# An antibody Fv against a bacterial DUF5615 protein

## The starting design and its footprint

The starting design is an antibody Fv modelled on a bacterial DUF5615 domain-containing protein, lying across a strand and its neighbouring loop and helices.

Target sequence: MKIVIDESVSYGLAEILRKAGYVVISIADTSSAGKHDEEIFQTVTENNAILITRDYHFTNPLRFPPDKTGGIIYIRHGNLTSAEEIDLVQKFLSLHSYSGFSRRLVTLYKGRVKIR

Starting design: VH: QVQLVESGGGVVRPGRSLRLSCAASGFTFSKAAMNWVRQAPGKGLEWVAYINKDGDEKYYRDSVKGRFTISRDDSKNTLYLQMNSLRTEDTAVYYCARGLGIRVTPDYTHYALDVWGLGTTVTVSS VL: DIVMTQSPLSLSVTPGEPASISCRSSQSLEVTPGLAAIDWYLQKPGHSPQLLIYLLDFRASGVPDRFSGSGSGTEYTLKISRVEAEDVGVYYCMQLYEFPYTFGQGTKLEIK

Modelled complex:
Amino acid sequence: MKIVIDESVSYGLAEILRKAGYVVISIADTSSAGKHDEEIFQTVTENNAILITRDYHFTNPLRFPPDKTGGIIYIRHGNLTSAEEIDLVQKFLSLHSYSGFSRRLVTLYKGRVKIR
Amino acid sequence: QVQLVESGGGVVRPGRSLRLSCAASGFTFSKAAMNWVRQAPGKGLEWVAYINKDGDEKYYRDSVKGRFTISRDDSKNTLYLQMNSLRTEDTAVYYCARGLGIRVTPDYTHYALDVWGLGTTVTVSS
Amino acid sequence: DIVMTQSPLSLSVTPGEPASISCRSSQSLEVTPGLAAIDWYLQKPGHSPQLLIYLLDFRASGVPDRFSGSGSGTEYTLKISRVEAEDVGVYYCMQLYEFPYTFGQGTKLEIK
């Protein structure tokens, strides 16, 4: 299972996810001249990956349709510590099967989950 | 859109020098690692040199080390390869290539060659 | 230097049939579990090389899903599930584990 994290997510999450058996990369390419989000999304769709992000731009279904992905996990909480962010994602993945969120937008915030 | 265009190739005798240029457009050149790759007539691909985005890390294949210098001018969006003391074995098409940076671990970033130029031909013969 | 050895060096395939190209490295290219510092490039006749697969099994932008990469340790494979006429050219594996970066010898794919 492939996961793409963008630069908005703490890198410590990548190591935790790898220990859980996921294949994780972070897109570091900044050369895109204002199309960085589209390049991340293309990587995600091309490889049927799960995207994990704190960037609310990825919640726009007209630009970034979730049904083209392995799922978009949006972390809604700008003031989270790295540890809190990791806890949110680990808890979500422990409670939800891939089939339950694949091709959907997941919003994680303050112990709440929304899947659409 | 994203484009790399090489120039400066030609026919020279052994021992002479050439400078190759690679003009970049359609992306932020100053944030990209860059490479030169060559291909001798009828042969395979051969990596030649690498320069990081900051220009302070440079690597070369052993056969060109000390003779070739990779450099960049970010104000001109241009990559260079200075080739001194040319040998017949350096005869090839020279490509410039952009490295797509993907962070995998804190210690490893992968620079896939995602954009290639059209190449410029260097012929070294007596 | 890491040596990359491709096989076969030439391959002739009936359209619609699968193709498989192997690449062996002189040492492991594993960066982390599930990712290796190996790319695959295609050079079509008369063209510059183009990136197909990076980091073992990631497809580059615009590359059809009939192309896939796999492997572990020192053994890596590029597979084409149904060869099409546009797939003709020379395929190269490349290690990016350490400098100097090195390519395999190339595998020429032709249509029967």

Binder residues are marked HC (heavy chain) or LC (light chain), and unmarked residues belong to the target. Numbering is sequential along each chain and follows no antibody scheme.

CDR-H3 holds the centre. HC Gly101 and HC Arg103 make backbone hydrogen bonds with Ala28 and Ser26, HC Ile102 rests on Ile25, and the next few residues reach Tyr11 and Arg18 on a helix. CDR-H1 meets the target loop at Ser31. In CDR-L1, LC Leu35 covers Val23 and Ile25, while CDR-L2 engages Lys2, Ile25, Glu46 and Asn47.

All structures and binding changes here are computational predictions, unconfirmed by measurement. Each trial is compared with its parent, the best design up to that point.

## The Ser31 loop and the Ile25 strand

Here is the computed call for HC Thr28Met: binding is flat. This CDR-H1 residue keeps its backbone hydrogen bond and packing with Ser31, and the longer methionine also reaches Ala33. The main-chain bond is available to either residue, and the added contact appears to be worth little. The parent stays.

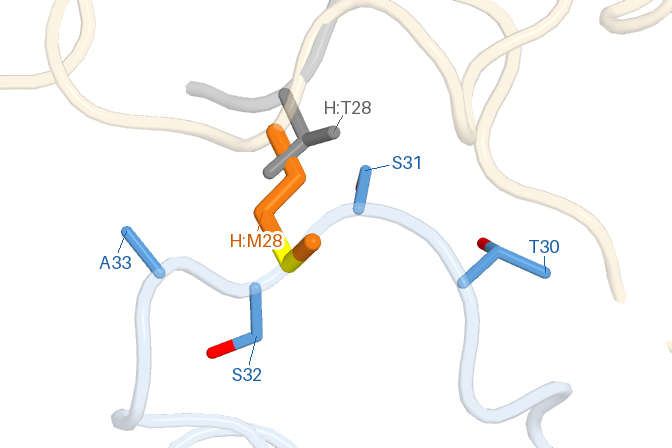
HC Thr28Met beside target Ser31 and Ala33, with the old side chain in gray, the new one in orange and target residues in blue. Each close-up shows one of several predicted models, with close polar atoms joined by dashes; the discussion ignores those that don't recur across predictions.

Following HC Ile102His, the complex shows impaired predicted binding. Histidine still lies against Ile25, but LC Leu35 loses its own contact with that residue. A polar ring is probably a poorer partner than isoleucine for this aliphatic patch, which both chains share. The mutation is dropped.

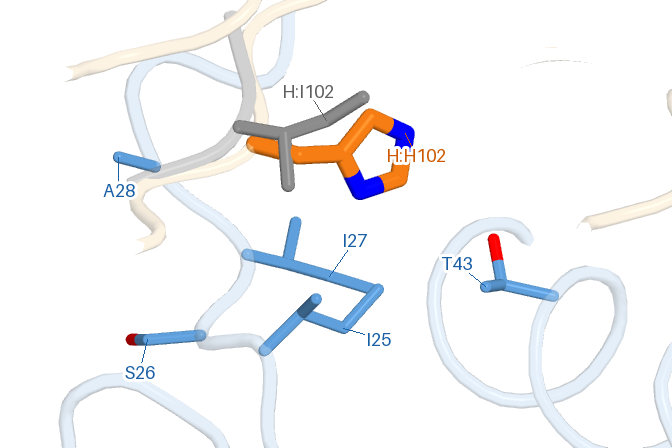
HC Ile102His with target Ile25, Ser26, Ile27, Ala28 and Thr43.

## Arg18, Lys2 and Asp29

According to the prediction, the LC Thr32Val variant binds the target better than the parent. Threonine at this CDR-L1 position only grazes Arg18, whereas valine packs against it. Exchanging a hydroxyl for a methyl preserves the shape and plausibly suits the hydrocarbon stretch of the arginine side chain. This variant becomes the parent.

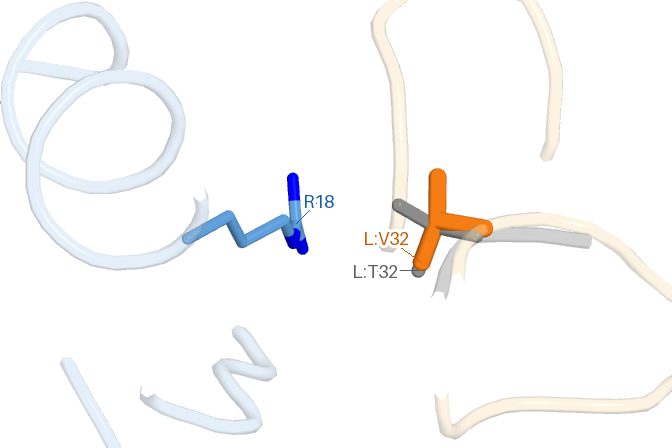
LC Thr32Val beside target Arg18.

With HC Lys31Asn and LC Asp57Trp/Ala60Lys, predicted binding comes out much weaker than for the parent. In the parent, HC Lys31 packs against Asp29 and forms a salt bridge with it; asparagine instead hydrogen-bonds to the Asp29 backbone. LC Asp57 holds Lys2 through a salt bridge and a backbone hydrogen bond, and tryptophan exchanges both for packing on Lys2 and Val23. LC position 60 stays at the fringe of Glu46. The lost polar contacts or the bulky indole could be responsible, but the trial cannot separate them. None of the mutations is kept.

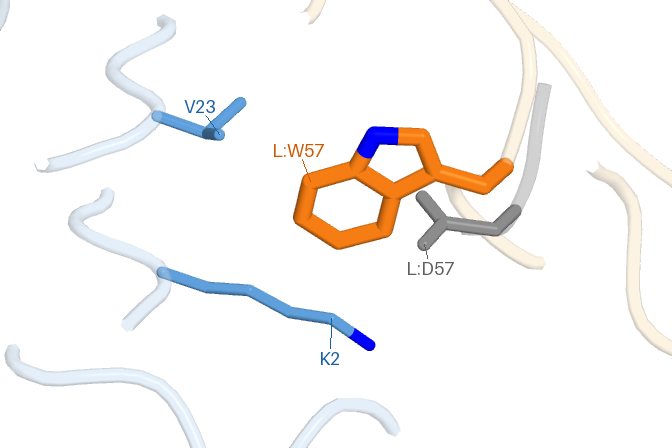
LC Asp57Trp with target Lys2 and Val23.

For LC Asp57Gln, the computed call is that binding is flat. Glutamine gives up the salt bridge but retains the backbone hydrogen bond to Lys2 and packs against it. The charge pair therefore seems dispensable, and its loss alone is unlikely to explain the previous trial. The parent keeps its aspartate.

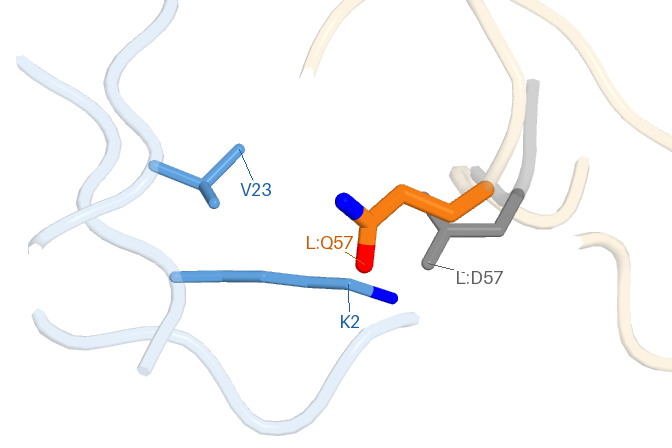
LC Asp57Gln with target Lys2 and Val23.

## The target loop and the light-chain footprint

Following HC Phe27Leu, the complex shows essentially unchanged binding in the model. In the parent, this CDR-H1 phenylalanine only skims Thr30 and Ser32, and leucine just brushes Ser32. The ring apparently has little packing to lose. The mutation is not adopted.

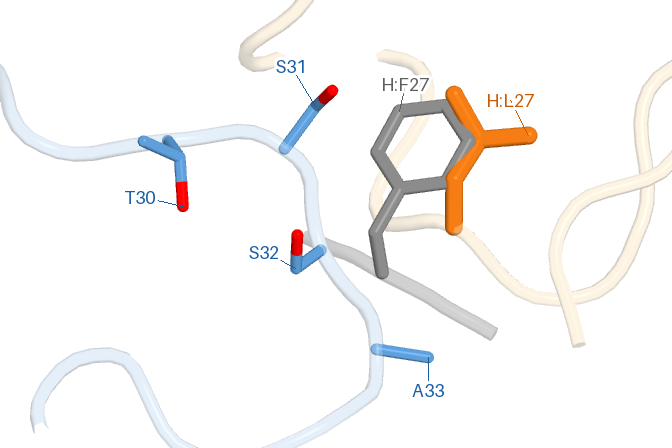
HC Phe27Leu beside the target loop from Thr30 to Ala33.

The LC Thr32Val parent is next given LC Val32Trp/Phe58Arg/Arg59Tyr, and this variant is predicted to bind the target far worse. In the parent, LC Val32 rests on Arg18, LC Phe58 covers Lys2, Val23, Ile25 and Asn47, and LC Arg59 hydrogen-bonds with Glu46 and Asn47. The variant cannot be placed reliably on the target, so its contacts are unknown. An arginine on a partly hydrophobic patch beside Lys2 is one plausible liability, though either other mutation could contribute. The set is discarded.

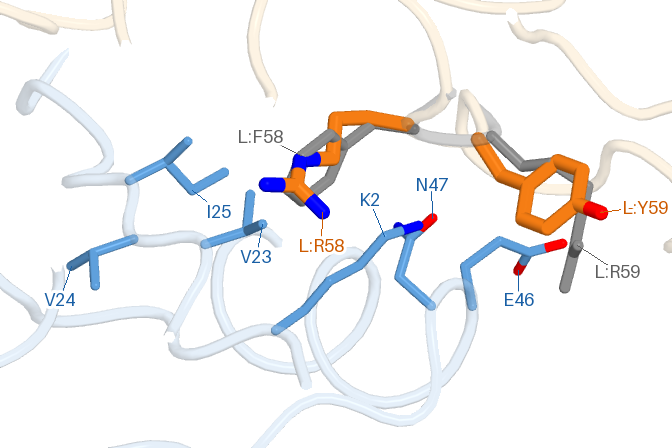
LC Phe58Arg/Arg59Tyr laid onto the parent's pose, with target Lys2, Val23, Ile25, Glu46 and Asn47.

With HC Gly26Ser, modelled binding comes out about equal to the parent's. The glycine's backbone hydrogen bond to Ser32 disappears, and serine finds no lasting partner. Elsewhere, LC Arg59 gains a salt bridge with Glu46. These changes may offset each other, or both may be minor. The parent stands.

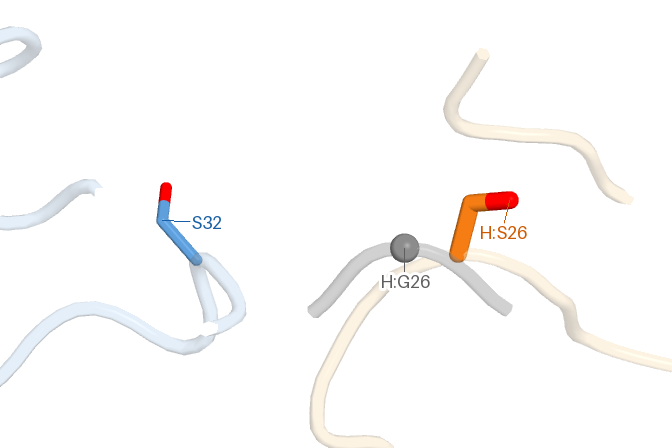
HC Gly26Ser near target Ser32.

## The central strand and its flanks

The computed call for HC Arg103Asp with LC Leu35Asp/Tyr54Gly is that binding is sharply down. In the parent, HC Arg103 forms a salt bridge with Glu7 and pairs its backbone with Ser26. LC Leu35 covers Val23 and Ile25, and framework residue LC Tyr54 lightly contacts Thr43 and Asn47. No dependable pose emerges for the variant. Carboxylates near acidic Glu7 and over the hydrophobic strand are likely unfavorable, and glycine may remove support for CDR-L2, but no single cause is isolated. These mutations are dropped.

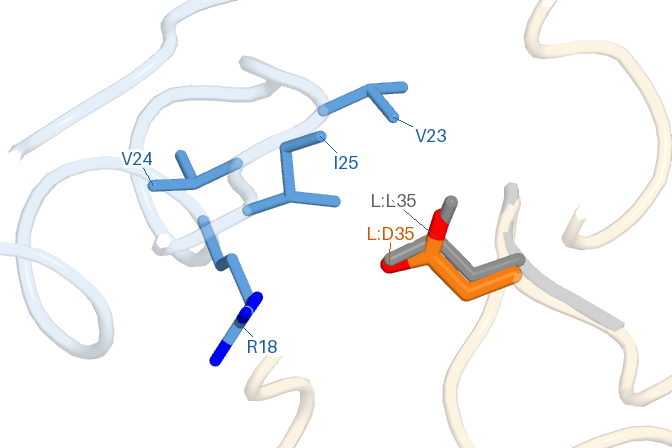
LC Leu35Asp laid onto the parent's pose, with target Arg18, Val23, Val24 and Ile25.

Following HC Leu100Gln, predicted binding is about unchanged. Leucine and glutamine both make only glancing contact with Thr30, so polarity at this CDR-H3 position seems to matter little to the target. Leucine stays.

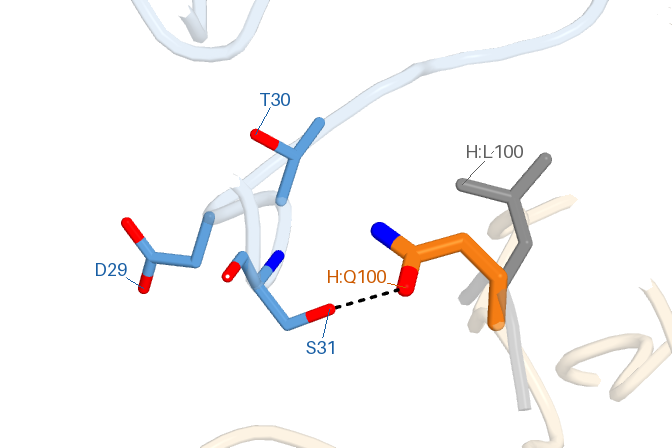
HC Leu100Gln near target Asp29, Thr30 and Ser31.

According to the prediction, the LC Phe58Trp variant binds better than the parent. Tryptophan keeps the contacts with Lys2, Ile25 and Asn47, leaves Val23, and adds Val4, Thr43 and Ala49. The larger ring probably fills the surface between the strands and the helix more completely. LC Arg59 also gains a salt bridge with Glu46, while HC Val104 and HC Thr105 lose their backbone hydrogen bonds to Tyr11. The mutation is carried forward.

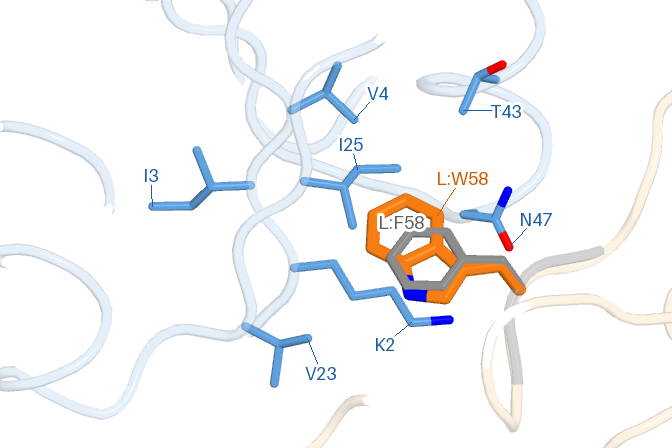
LC Phe58Trp among target Lys2, Val4, Val23, Ile25, Thr43 and Asn47.

With HC Thr105Tyr/Pro106Gly and LC Leu35Ala, computed binding comes out stronger than for the parent. HC Thr105 hardly reaches Arg18, whereas tyrosine packs between strand residues Ile5, Val24 and Ile25 and helix residues Tyr11 and Ala14. It also pairs its backbone with that of Val24. HC Pro106 has no stable contact, and its glycine replacement grazes Glu15 and Arg18. LC Ala35 gives up leucine's packing, retaining only a faint contact with Val23.

The hold on the target loop shifts too. HC Thr28 moves its backbone pairing from Ser31 to Thr30, HC Lys31 and HC Arg98 gain contacts with Thr30, and HC Phe27 and HC Thr28 stop packing on Ser31. The tyrosine's contacts offer a plausible explanation for the gain, perhaps with glycine lending flexibility and alanine making room, but none is tested alone. All three enter the parent.

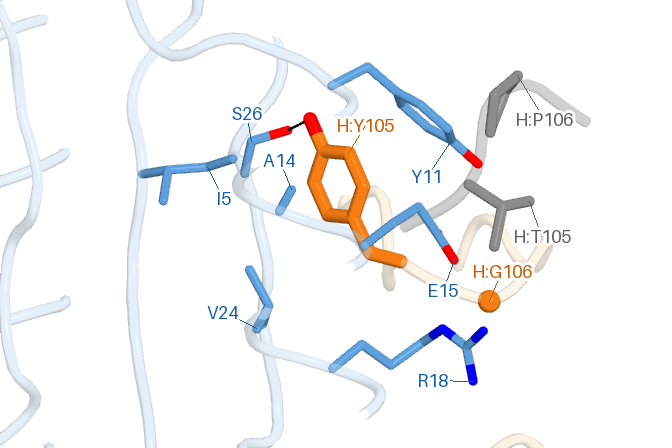
HC Thr105Tyr/Pro106Gly with target Ile5, Tyr11, Ala14, Glu15, Arg18 and Val24.

## Gln42 and Thr30

Here is the computed call for LC Ser61Trp: binding is flat. In CDR-L2, serine's hydrogen bond to Gln42 gives way to tryptophan packing on the same residue. LC Arg59 gains packing on Glu46, while LC Gly62 loses its backbone hydrogen bond there. The exchange appears roughly even, and serine is retained.

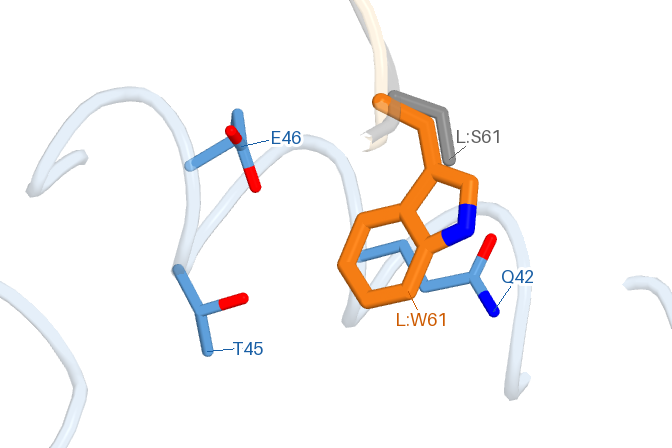
LC Ser61Trp beside target Gln42, Thr45 and Glu46.

Following HC Thr28Gln, the complex shows much the same predicted binding. Glutamine preserves both the backbone pairing with Thr30 and the hydrogen bond to the Ser31 backbone, and adds packing on Thr30. As with methionine here, extra reach along the loop seems to bring little. The parent is unchanged.

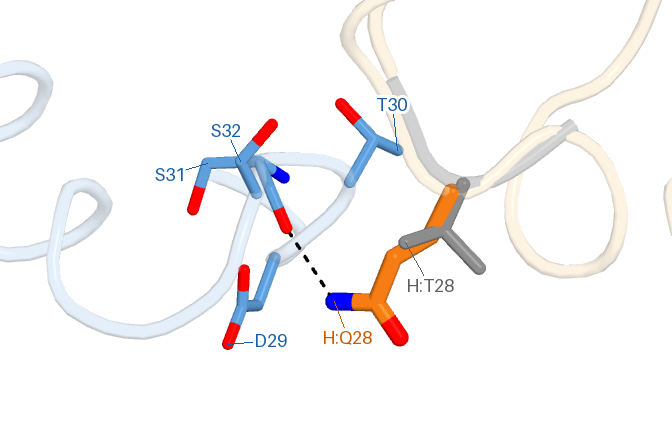
HC Thr28Gln beside the target loop from Asp29 to Ser32.

## The whole interface

The best design carries HC Thr105Tyr/Pro106Gly and LC Thr32Val/Leu35Ala/Phe58Trp. It is predicted to bind far better than the starting design, and its interface is modelled with confidence.

Final design: VH: QVQLVESGGGVVRPGRSLRLSCAASGFTFSKAAMNWVRQAPGKGLEWVAYINKDGDEKYYRDSVKGRFTISRDDSKNTLYLQMNSLRTEDTAVYYCARGLGIRVYGDYTHYALDVWGLGTTVTVSS VL: DIVMTQSPLSLSVTPGEPASISCRSSQSLEVVPGAAAIDWYLQKPGHSPQLLIYLLDWRASGVPDRFSGSGSGTEYTLKISRVEAEDVGVYYCMQLYEFPYTFGQGTKLEIK

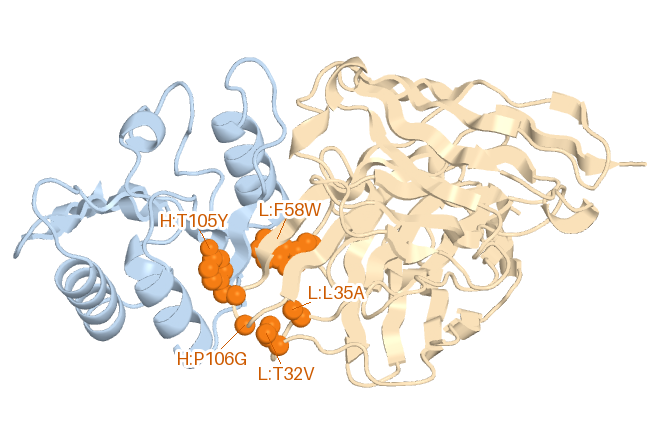
The final complex, with the target in pale blue, the binder in pale orange and side chains that differ from the start as orange spheres.

The predictions favor hydrophobic packing around Ile25, supported by CDR-H3 backbone bonds to Val24, Ser26 and Ala28. They prefer aliphatic isoleucine to histidine at HC 102, and a large aromatic, tryptophan, at LC 58. They also favor tyrosine at HC 105, at least alongside small residues at HC 106 and LC 35. Valine is preferred to threonine at LC 32, although its Arg18 contact is not prominent in the final model.

Around this core, the favored designs keep HC Arg103 and the hydrogen bonds from LC 57 to Lys2 and from LC Arg59 to Glu46 and Asn47. Either aspartate or glutamine serves at LC 57. The mutations tried at HC 26 to 28, HC 100 and LC 61 make little predicted difference. On the less certain evidence of combined mutations, the predictions argue against placing charges over Val23 and Ile25, putting an acid near Glu7, or replacing several established contacts at once with very different chemistry.